A binder for the YokE-like PH domain-containing protein from Bacillota had to satisfy several kinds of chemistry at once. The site combined a strand edge offering backbone hydrogen bonds, a loop rich in hydrophobic side chains, and helices bearing polar and charged groups. All structures and binding changes described here were computed from modelled interfaces, and none was measured.

Target sequence: MLNEAKVKQKETTEKKLAIIQDQFKAAGVSNLFGTKKEVVALPGILADNEVVKYATSGTVNGNTVLMLCTDMRVLFIDKGLMYGIRFTEIPLDMVNSVNYQKGLILGSISIVNGAVITQINSVTKETAPIMADAIKKARNEFIKPQQTVTQATPQKSTADELREFKSLMDDGILTQEEFTLKKKQLLGL

Starting binder: QRVVRTRELPADEAARRFVRLFLRLFRRRPSARLRIRLVEFDDGEVQVRITFGNQTFIFDLEEMREPKPSELERLARKEERRLEQ

Computed backbone of the complex, before any changes:
Amino acid sequence: MLNEAKVKQKETTEKKLAIIQDQFKAAGVSNLFGTKKEVVALPGILADNEVVKYATSGTVNGNTVLMLCTDMRVLFIDKGLMYGIRFTEIPLDMVNSVNYQKGLILGSISIVNGAVITQINSVTKETAPIMADAIKKARNEFIKPQQTVTQATPQKSTADELREFKSLMDDGILTQEEFTLKKKQLLGL
Amino acid sequence: QRVVRTRELPADEAARRFVRLFLRLFRRRPSARLRIRLVEFDDGEVQVRITFGNQTFIFDLEEMREPKPSELERLARKEERRLEQ
Repeated sequence: MLNEAKVKQKETTEKKLAIIQDQFKAAGVSNLFGTKKEVVALPGILADNEVVKYATSGTVNGNTVLMLCTDMRVLFIDKGLMYGIRFTEIPLDMVNSVNYQKGLILGSISIVNGAVITQINSVTKETAPIMADAIKKARNEFIKPQQTVTQATPQKSTADELREFKSLMDDGILTQEEFTLKKKQLLGL
Repeated sequence: QRVVRTRELPADEAARRFVRLFLRLFRRRPSARLRIRLVEFDDGEVQVRITFGNQTFIFDLEEMREPKPSELERLARKEERRLEQ
């Protein structure tokens, strides 16, 4: 029974790690130098439904760090100070700004949250803008959302929208001319 | 005055000593932001997790050992530099 419990946990961790690695591949993650222990620790750090958007290794204060952007937060993960793992997290709604700089070969990324600035160095010049853009995009999606009944409602069918406008015309809120104009707009005419 | 949540401390005496020495290094951080948790996995593995605000340190319980003096000194210098900013 003890061995069975240990086997079950290992299988779950291995499955979650494989999903994370597929997300790295799909995102085009190319620079994980020196961060294998940190990557292996991710199944215990990420929530089950948390999705990696981008990742890169780099250095913070001379220490090798794995930086991640997920759909929930920015993470900085390192080997800790005595053994084990340390992570620092910045929820996306707490990110005030993200900036990057490119040198000839390497780059850096800075994140501001409140009065704190975190700078990761020794990323590649190619990954710095990609990470910064991933964070800006993820933050916009995190903050924007739950209420945004967008245009993502192209899925509200054109017929449904026309029915709503016809209802407004029948109620006297729109004139026939206004309905006809809106009908043309919705139909691309 | 840091408040340690004793119900979350490990029962193992070496691990308790490690946690106490570790917390003394960070005694100047606000104790209201401090959390100590035991995370038990279904295979019997246990982690001790120590959180100060947005930083979490993760240790495997069976690997926890008394810190070496050099490790304590390095951590103390690093925390002192953080406080100087």

At the start, the binder's fourth strand and the loop before it paired with the backbone of target Ile85, Phe87 and Glu89. Binder Phe18, Phe59 and Leu75 lay against the target loop containing Leu81, Met82 and Tyr83. This design was the first reference, the running best against which a round's changes were judged.

## Round 1: P67V, K78F

P67V and K78F left predicted affinity about level, and the reference stood. In a shifted pose, binder loop residue 67 traded target Met82 for Tyr83, while Phe78 in the binder's third helix found no steady partner. Binder Glu79 gained target Leu81 as binder Glu71 lost Met82, so gains and losses may have cancelled.

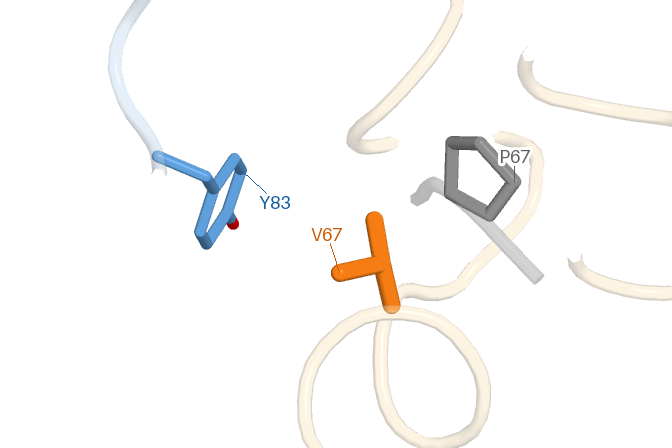
P67V beside target Tyr83, with the old side chain in gray, the new one in orange and the target in blue. Here and below, any dashes link polar atoms that lie close in one sampled model; the description keeps to bonds found in a majority of the models.

## Round 2: D43N, M64L, R65E

With D43N, M64L and R65E, the design was predicted to bind worse and was dropped. Binder loop residue 43 kept target Lys6 but moved from Gln9 to Ala5. In the binder's second helix, Leu64 packed against target Tyr83, and Glu65 preserved the backbone hydrogen bond to it. These contacts offered no clear cause for the decline.

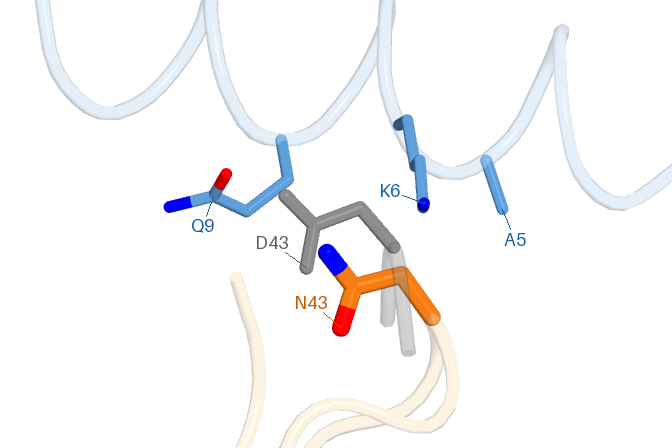
D43N with target Ala5, Lys6 and Gln9.

## Round 3: D43N, E45L

Pairing D43N with E45L raised predicted affinity, and both were carried forward. Binder Asn43 retained target Gln9 but left Lys6, and position 45 in the binder's third strand had no steady contact before or after. Removing two negative charges or shifting the pose may have helped, but the contacts did not explain the gain.

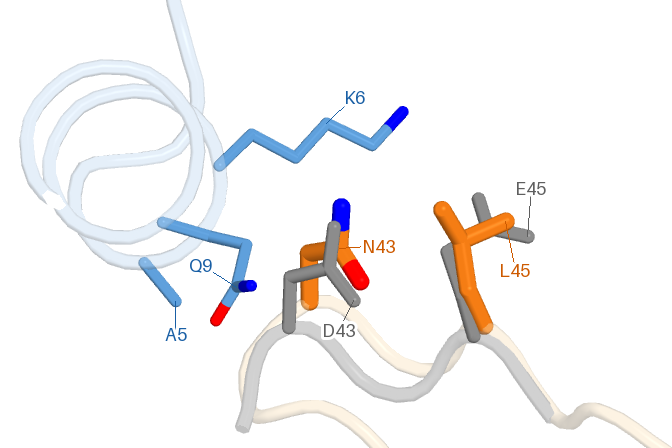
D43N and E45L near target Ala5, Lys6 and Gln9.

## Round 4: R2H, F26L, E63Q

R2H, F26L and E63Q were together expected to hurt binding and were discarded. Binder His2 gained a hydrogen bond to target Asp48, and binder Gln63 settled against target Tyr83. In the binder's first helix, however, Leu26 only grazed target Leu81, where phenylalanine had packed. Losing that hydrophobic cover may have outweighed the additions.

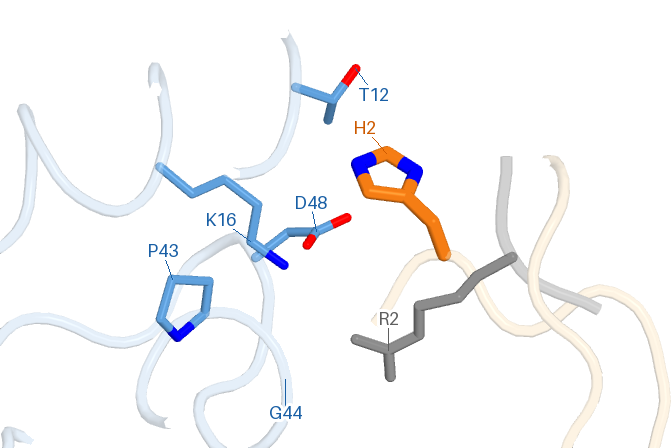
R2H among target Thr12, Lys16, Pro43, Gly44 and Asp48.

## Round 5: R20S, I36Y, F57T, M64K

Predicted affinity fell with R20S, I36Y, F57T and M64K, leaving the reference unchanged. The binder adopted a different pose. Its Ser20 lost arginine's hydrogen bond and packing with target Ile173, its Tyr36 lost target Leu168, and its Lys64 left target Tyr83. On the pairing strand, binder Phe57 had covered target Leu81 and Arg86, whereas threonine merely brushed Ile85 and Arg86. The shorter side chains at 20 and 57 probably lacked the necessary reach.

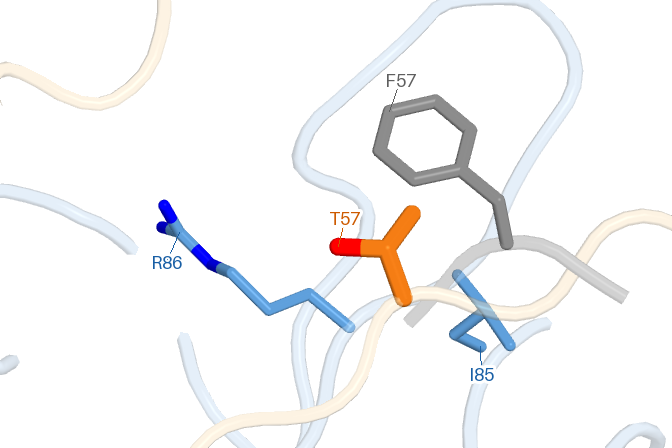
F57T beside target Ile85 and Arg86, with the old binder laid onto the new pose.

## Round 6: Q1M, P67L

The design carrying Q1M and P67L was predicted to bind better and became the reference. Binder Gln1 had rested on target Thr12, whereas methionine packed against Thr13 and Pro43 and hydrogen-bonded through its backbone to Lys16. Binder Leu67 moved from target Met82 to Tyr83, and binder Asn43 added hydrogen bonds to target Gln9. Valine at 67 had made the same switch without a net gain, which hinted at a role for the flexible, nonpolar methionine, although neither change was tested alone.

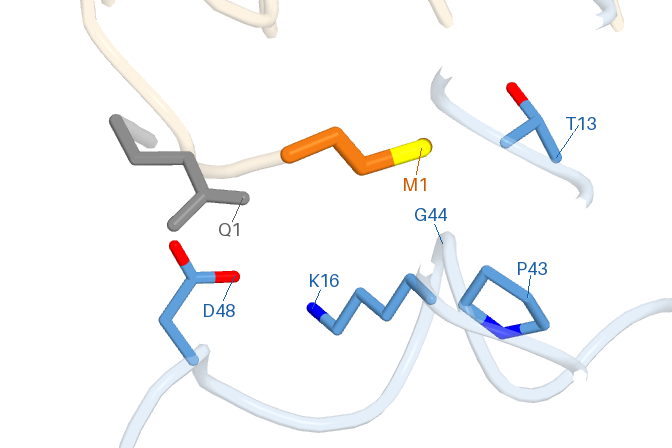
Q1M with target Thr13, Lys16, Pro43, Gly44 and Asp48.

## Round 7: R7Q, E8P, K78E

R7Q, E8P and K78E were expected to help, and all three were kept. None of the old residues had held a steady contact. Now binder loop residue Pro8 packed against target Glu164 and binder Glu78 grazed target Tyr83, while Gln7 stayed off the interface. Binder Arg16 also formed a salt bridge with target Asp171. Removing the glutamate at 8 plausibly eased the approach to this acidic target helix.

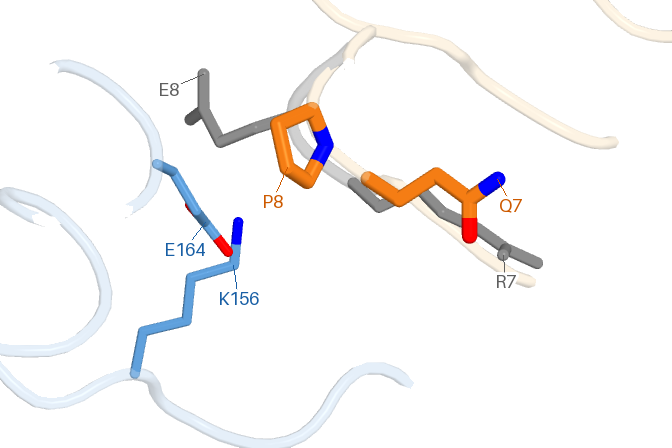
E8P and R7Q near target Lys156 and Glu164.

## Round 8: L45Y, I58V, L75I

L45Y, I58V and L75I lowered predicted affinity and were set aside. Binder Tyr45 still met target Gln9, and binder Ile75 still met target Met82 and Tyr83. The smaller Val58 kept the binder's strand pairing but no longer reached target Ile45. As the pose shifted, binder Phe18 and Phe22 both lost target Met82, suggesting a looser fit around the hydrophobic loop.

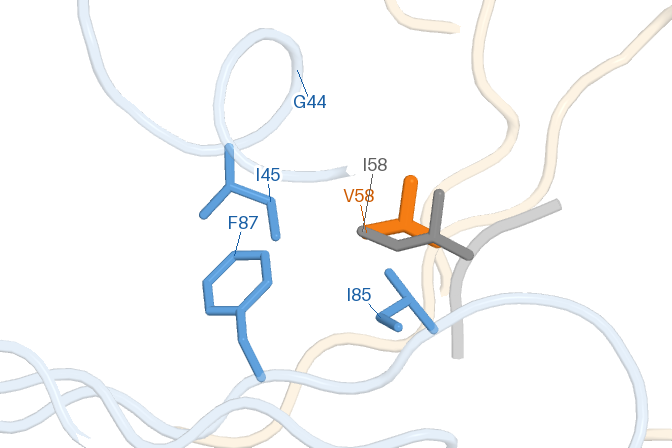
I58V with target Gly44, Ile45, Ile85 and Phe87.

## Round 9: T6V, R82Y

After T6V and R82Y, the binder was predicted to bind worse, so neither was retained. Position 6 in its first strand remained out of contact, while Tyr82 in its third helix gained packing against target Leu81. The cost may have arisen elsewhere, since binder Arg27 lost its hydrogen bond to target Ile173, and both Arg27 and binder Pro30 stopped packing against target Glu178.

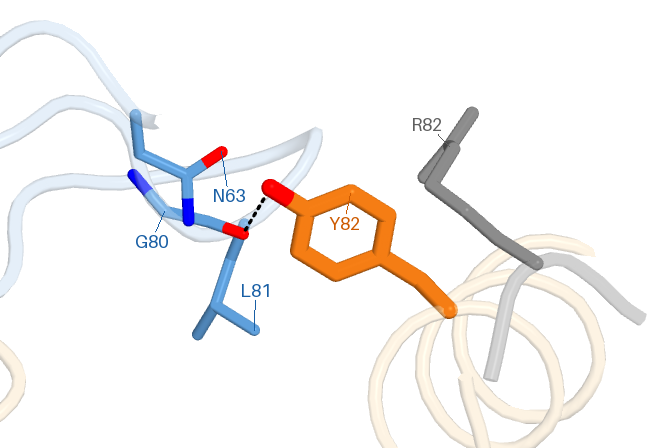
R82Y near target Asn63, Gly80 and Leu81.

## Round 10: R5S, L23A, R27Q, N43T

Predicted affinity fell steeply with R5S, L23A, R27Q and N43T, and the reference stayed. Binder Asn43 had hydrogen-bonded to target Gln9, Thr12 and Thr13, whereas the shorter, branched threonine only packed there. Neutral Gln27 gave up the binder's salt bridge to target Glu178, and the bridge from binder Arg16 to target Asp171 also went. Binder positions 5 and 23 had little or no contact either way, making the lost polar bonds the likelier cause.

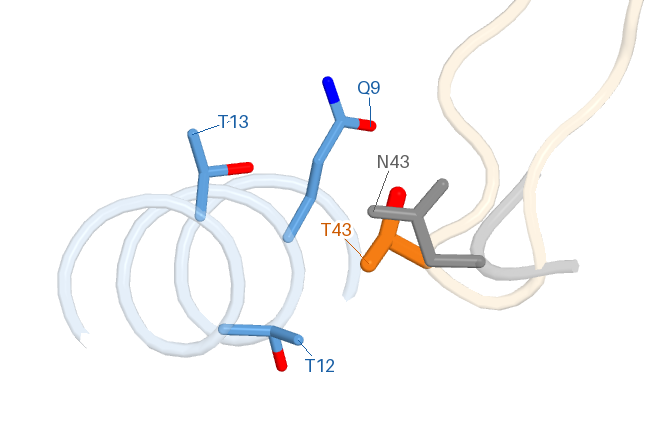
N43T beside target Gln9, Thr12 and Thr13.

## Round 11: L34R, I58E

L34R and I58E made no appreciable difference to predicted binding and were not adopted. Arg34 in the binder's second strand lost leucine's contact with target Leu174. Binder Glu58 packed against target Ile85 instead of Ile45 and Phe87, but kept its backbone pairing. That bond does not require a particular side chain, which may explain why even a charge was tolerated.

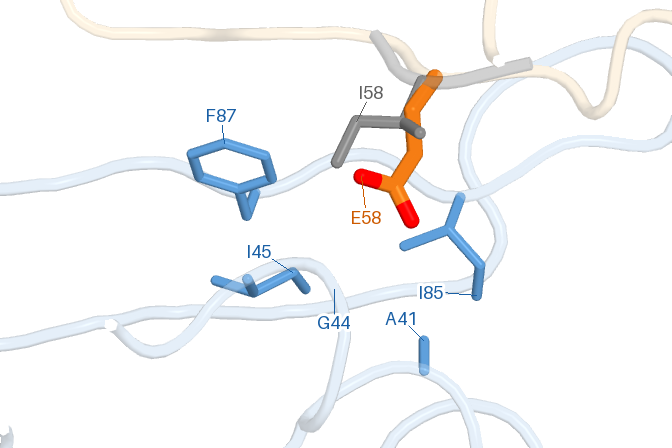
I58E among target Ala41, Gly44, Ile45, Ile85 and Phe87.

## Round 12: V3I, I58V, F59Y, R82Y

Predicted affinity rose with V3I, I58V, F59Y and R82Y, giving a new reference. Binder Tyr59 kept an aromatic ring against the target loop and added a hydrogen bond to the backbone of Leu81. Binder Tyr82 hydrogen-bonded to target Asn63, and binder Glu79 formed a salt bridge with target Lys79. The binder's Val58 stayed paired, and its Ile3 made no steady contact. Because I58V and R82Y had each appeared in a losing combination, Tyr59 was a plausible contributor, though it was never isolated.

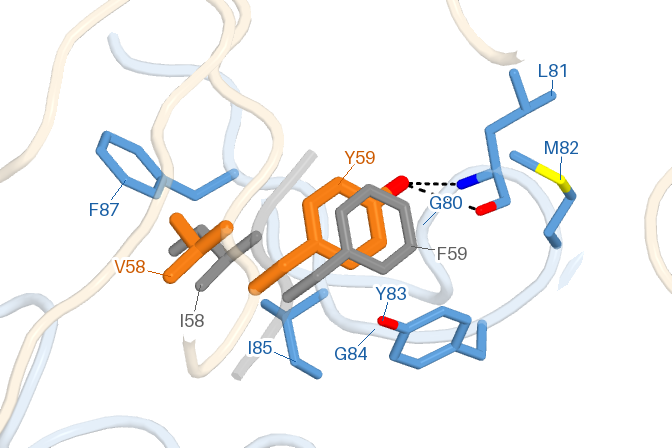
I58V and F59Y with target Gly80 through Ile85 and Phe87.

## Round 13: F18L, G44K, M64L, L75I

The combination of F18L, G44K, M64L and L75I was predicted to bind far worse and was rejected. Phe18 in the binder's first helix had packed against target Met82 and Tyr83, and leucine held neither. Binder Lys44 and Leu64 made little or no contact, while Ile75 kept target Met82. The pose shifted, and binder Met1 lost target Thr13 and Pro43, so the damage appeared to extend beyond the missing ring.

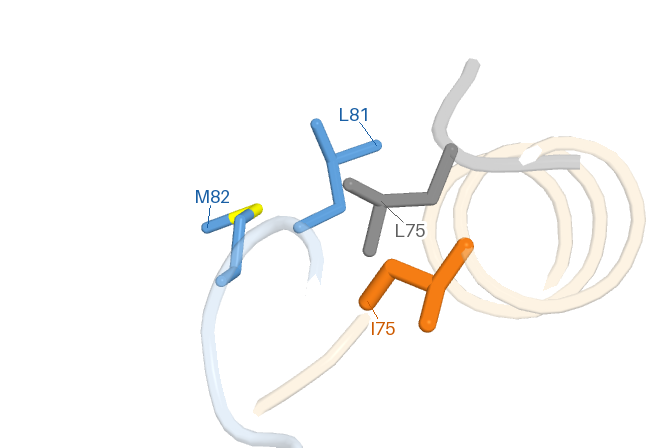
L75I beside target Leu81 and Met82.

## Round 14: F18Y, F26K, I36V, N54K

F18Y, F26K, I36V and N54K were expected to hurt binding severely, and none was kept. Although aromatic, binder Tyr18 also lost target Met82 and Tyr83. Lys54, in the loop before the binder's pairing strand, lost asparagine's hydrogen bonds to target Glu89, and binder positions 26 and 36 lost their faint contacts. Weakening loop packing and strand pairing together could account for the size of the drop.

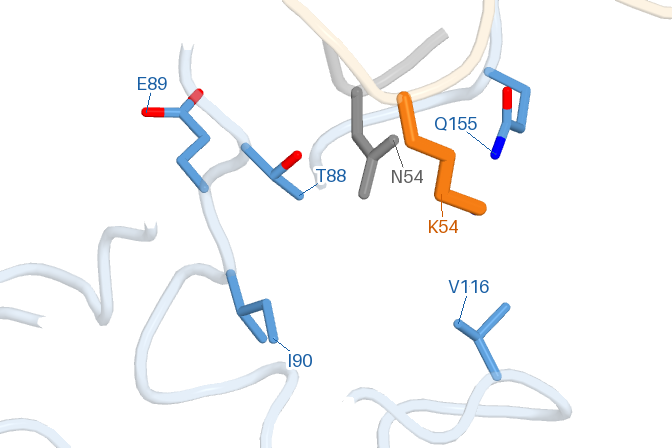
N54K near target Thr88, Glu89, Ile90 and Val116.

## Round 15: M1W, L9H, F18I, R49H

M1W, L9H, F18I and R49H sharply reduced predicted affinity, and the reference held. Bulky Trp1 left the binder's foothold on target Thr13, Lys16 and Pro43 and only brushed Glu164. Binder Ile18 lost the target loop, binder His49 lost arginine's hydrogen bond to target Gly44, and binder His9 remained peripheral. With several anchors gone at once, no single change could be blamed.

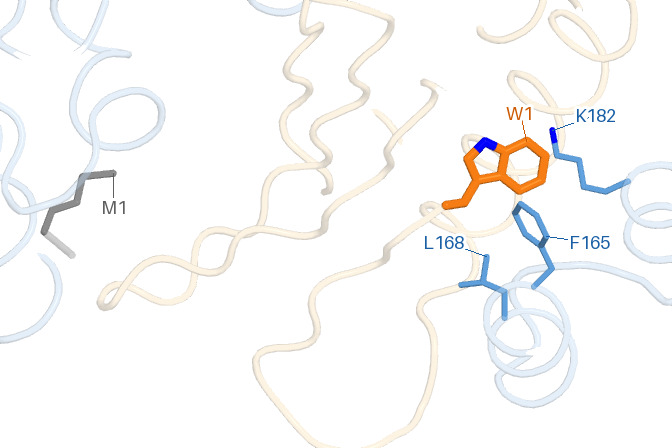
M1W with target Phe165, Leu168 and Lys182, with the old binder laid onto the new pose.

## Round 16: N54L, E63Q, L72I, E79M

Weaker binding was predicted for N54L, E63Q, L72I and E79M, which were not carried forward. Glu79 in the binder's third helix had made a salt bridge to target Lys79 and contacts with Leu81 and Met82, and methionine kept none of them. Binder Leu54 preserved backbone pairing with target Glu89 but lost asparagine's additional hydrogen bond, and binder Ile72 drifted from target Met82. The polar losses probably outweighed the closer packing of binder Gln63 against target Tyr83.

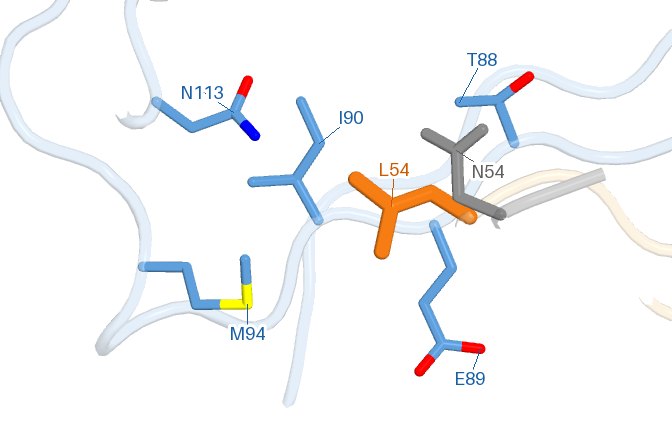
N54L near target Thr88, Glu89, Ile90, Met94 and Asn113.

## Round 17: L25M, R27E, F57W, E63Q

With L25M, R27E, F57W and E63Q, predicted binding was much worse, and the changes were dropped. Binder Met25 lost target Met82, the larger binder Trp57 lost target Gly80, and binder Phe18 and Tyr59 came away from target Tyr83. Contacts at binder positions 27 and 63 stayed absent or faint. Disturbed loop packing was one likely cause, and the new negative charge at 27 may also have suited the target's acidic helices poorly.

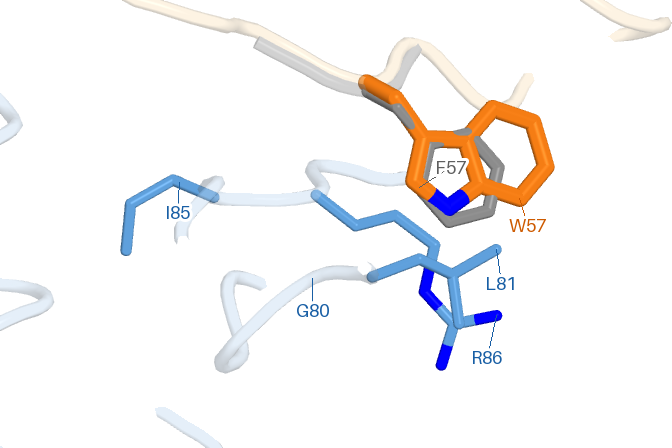
F57W with target Gly80, Leu81, Ile85 and Arg86.

## What the predictions favored

The best design came from round 12 and was predicted to bind far better than the start, with a confidently modelled interface. It carried Q1M, V3I, R7Q, E8P, D43N, E45L, I58V, F59Y, P67L, K78E and R82Y.

Final binder: MRIVRTQPLPADEAARRFVRLFLRLFRRRPSARLRIRLVEFDNGLVQVRITFGNQTFVYDLEEMRELKPSELERLAREEERYLEQ

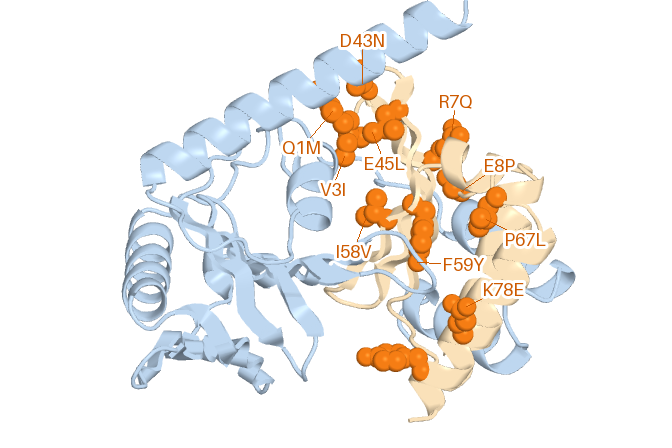
The final complex, with the target in pale blue, the binder in pale orange and side chains that differ from the start as orange spheres.

Since changes always came in groups, the preferences at single positions remained inferences. The predictions favored backbone pairing from binder positions 54, 56 and 58 to target Glu89, Phe87 and Ile85, with asparagine supplying an extra bond at 54 and some freedom of side chain at 58. Around target Leu81, Met82 and Tyr83, they favored a close hydrophobic cover from binder Phe18, Leu25, Phe57, Tyr59, Leu67 and Leu75, bordered by polar bonds from Tyr59, Glu79 and Tyr82.

Along the target's N-terminal helix, the favored binder residues were a flexible, nonpolar Met1 and a hydrogen-bonding Asn43. Near target Glu164 and Asp171, they were an uncharged Pro8 and the positive Arg16 and Arg20.

The combinations most worth avoiding replaced binder Phe18, even with tyrosine, put tryptophan at 1 or 57, or removed Arg27 or Asn43. Sets that removed Asn54 or Glu79 also lowered predicted affinity. A new contact was not enough by itself, as many losing designs gained one while giving up established packing or polar bonds elsewhere.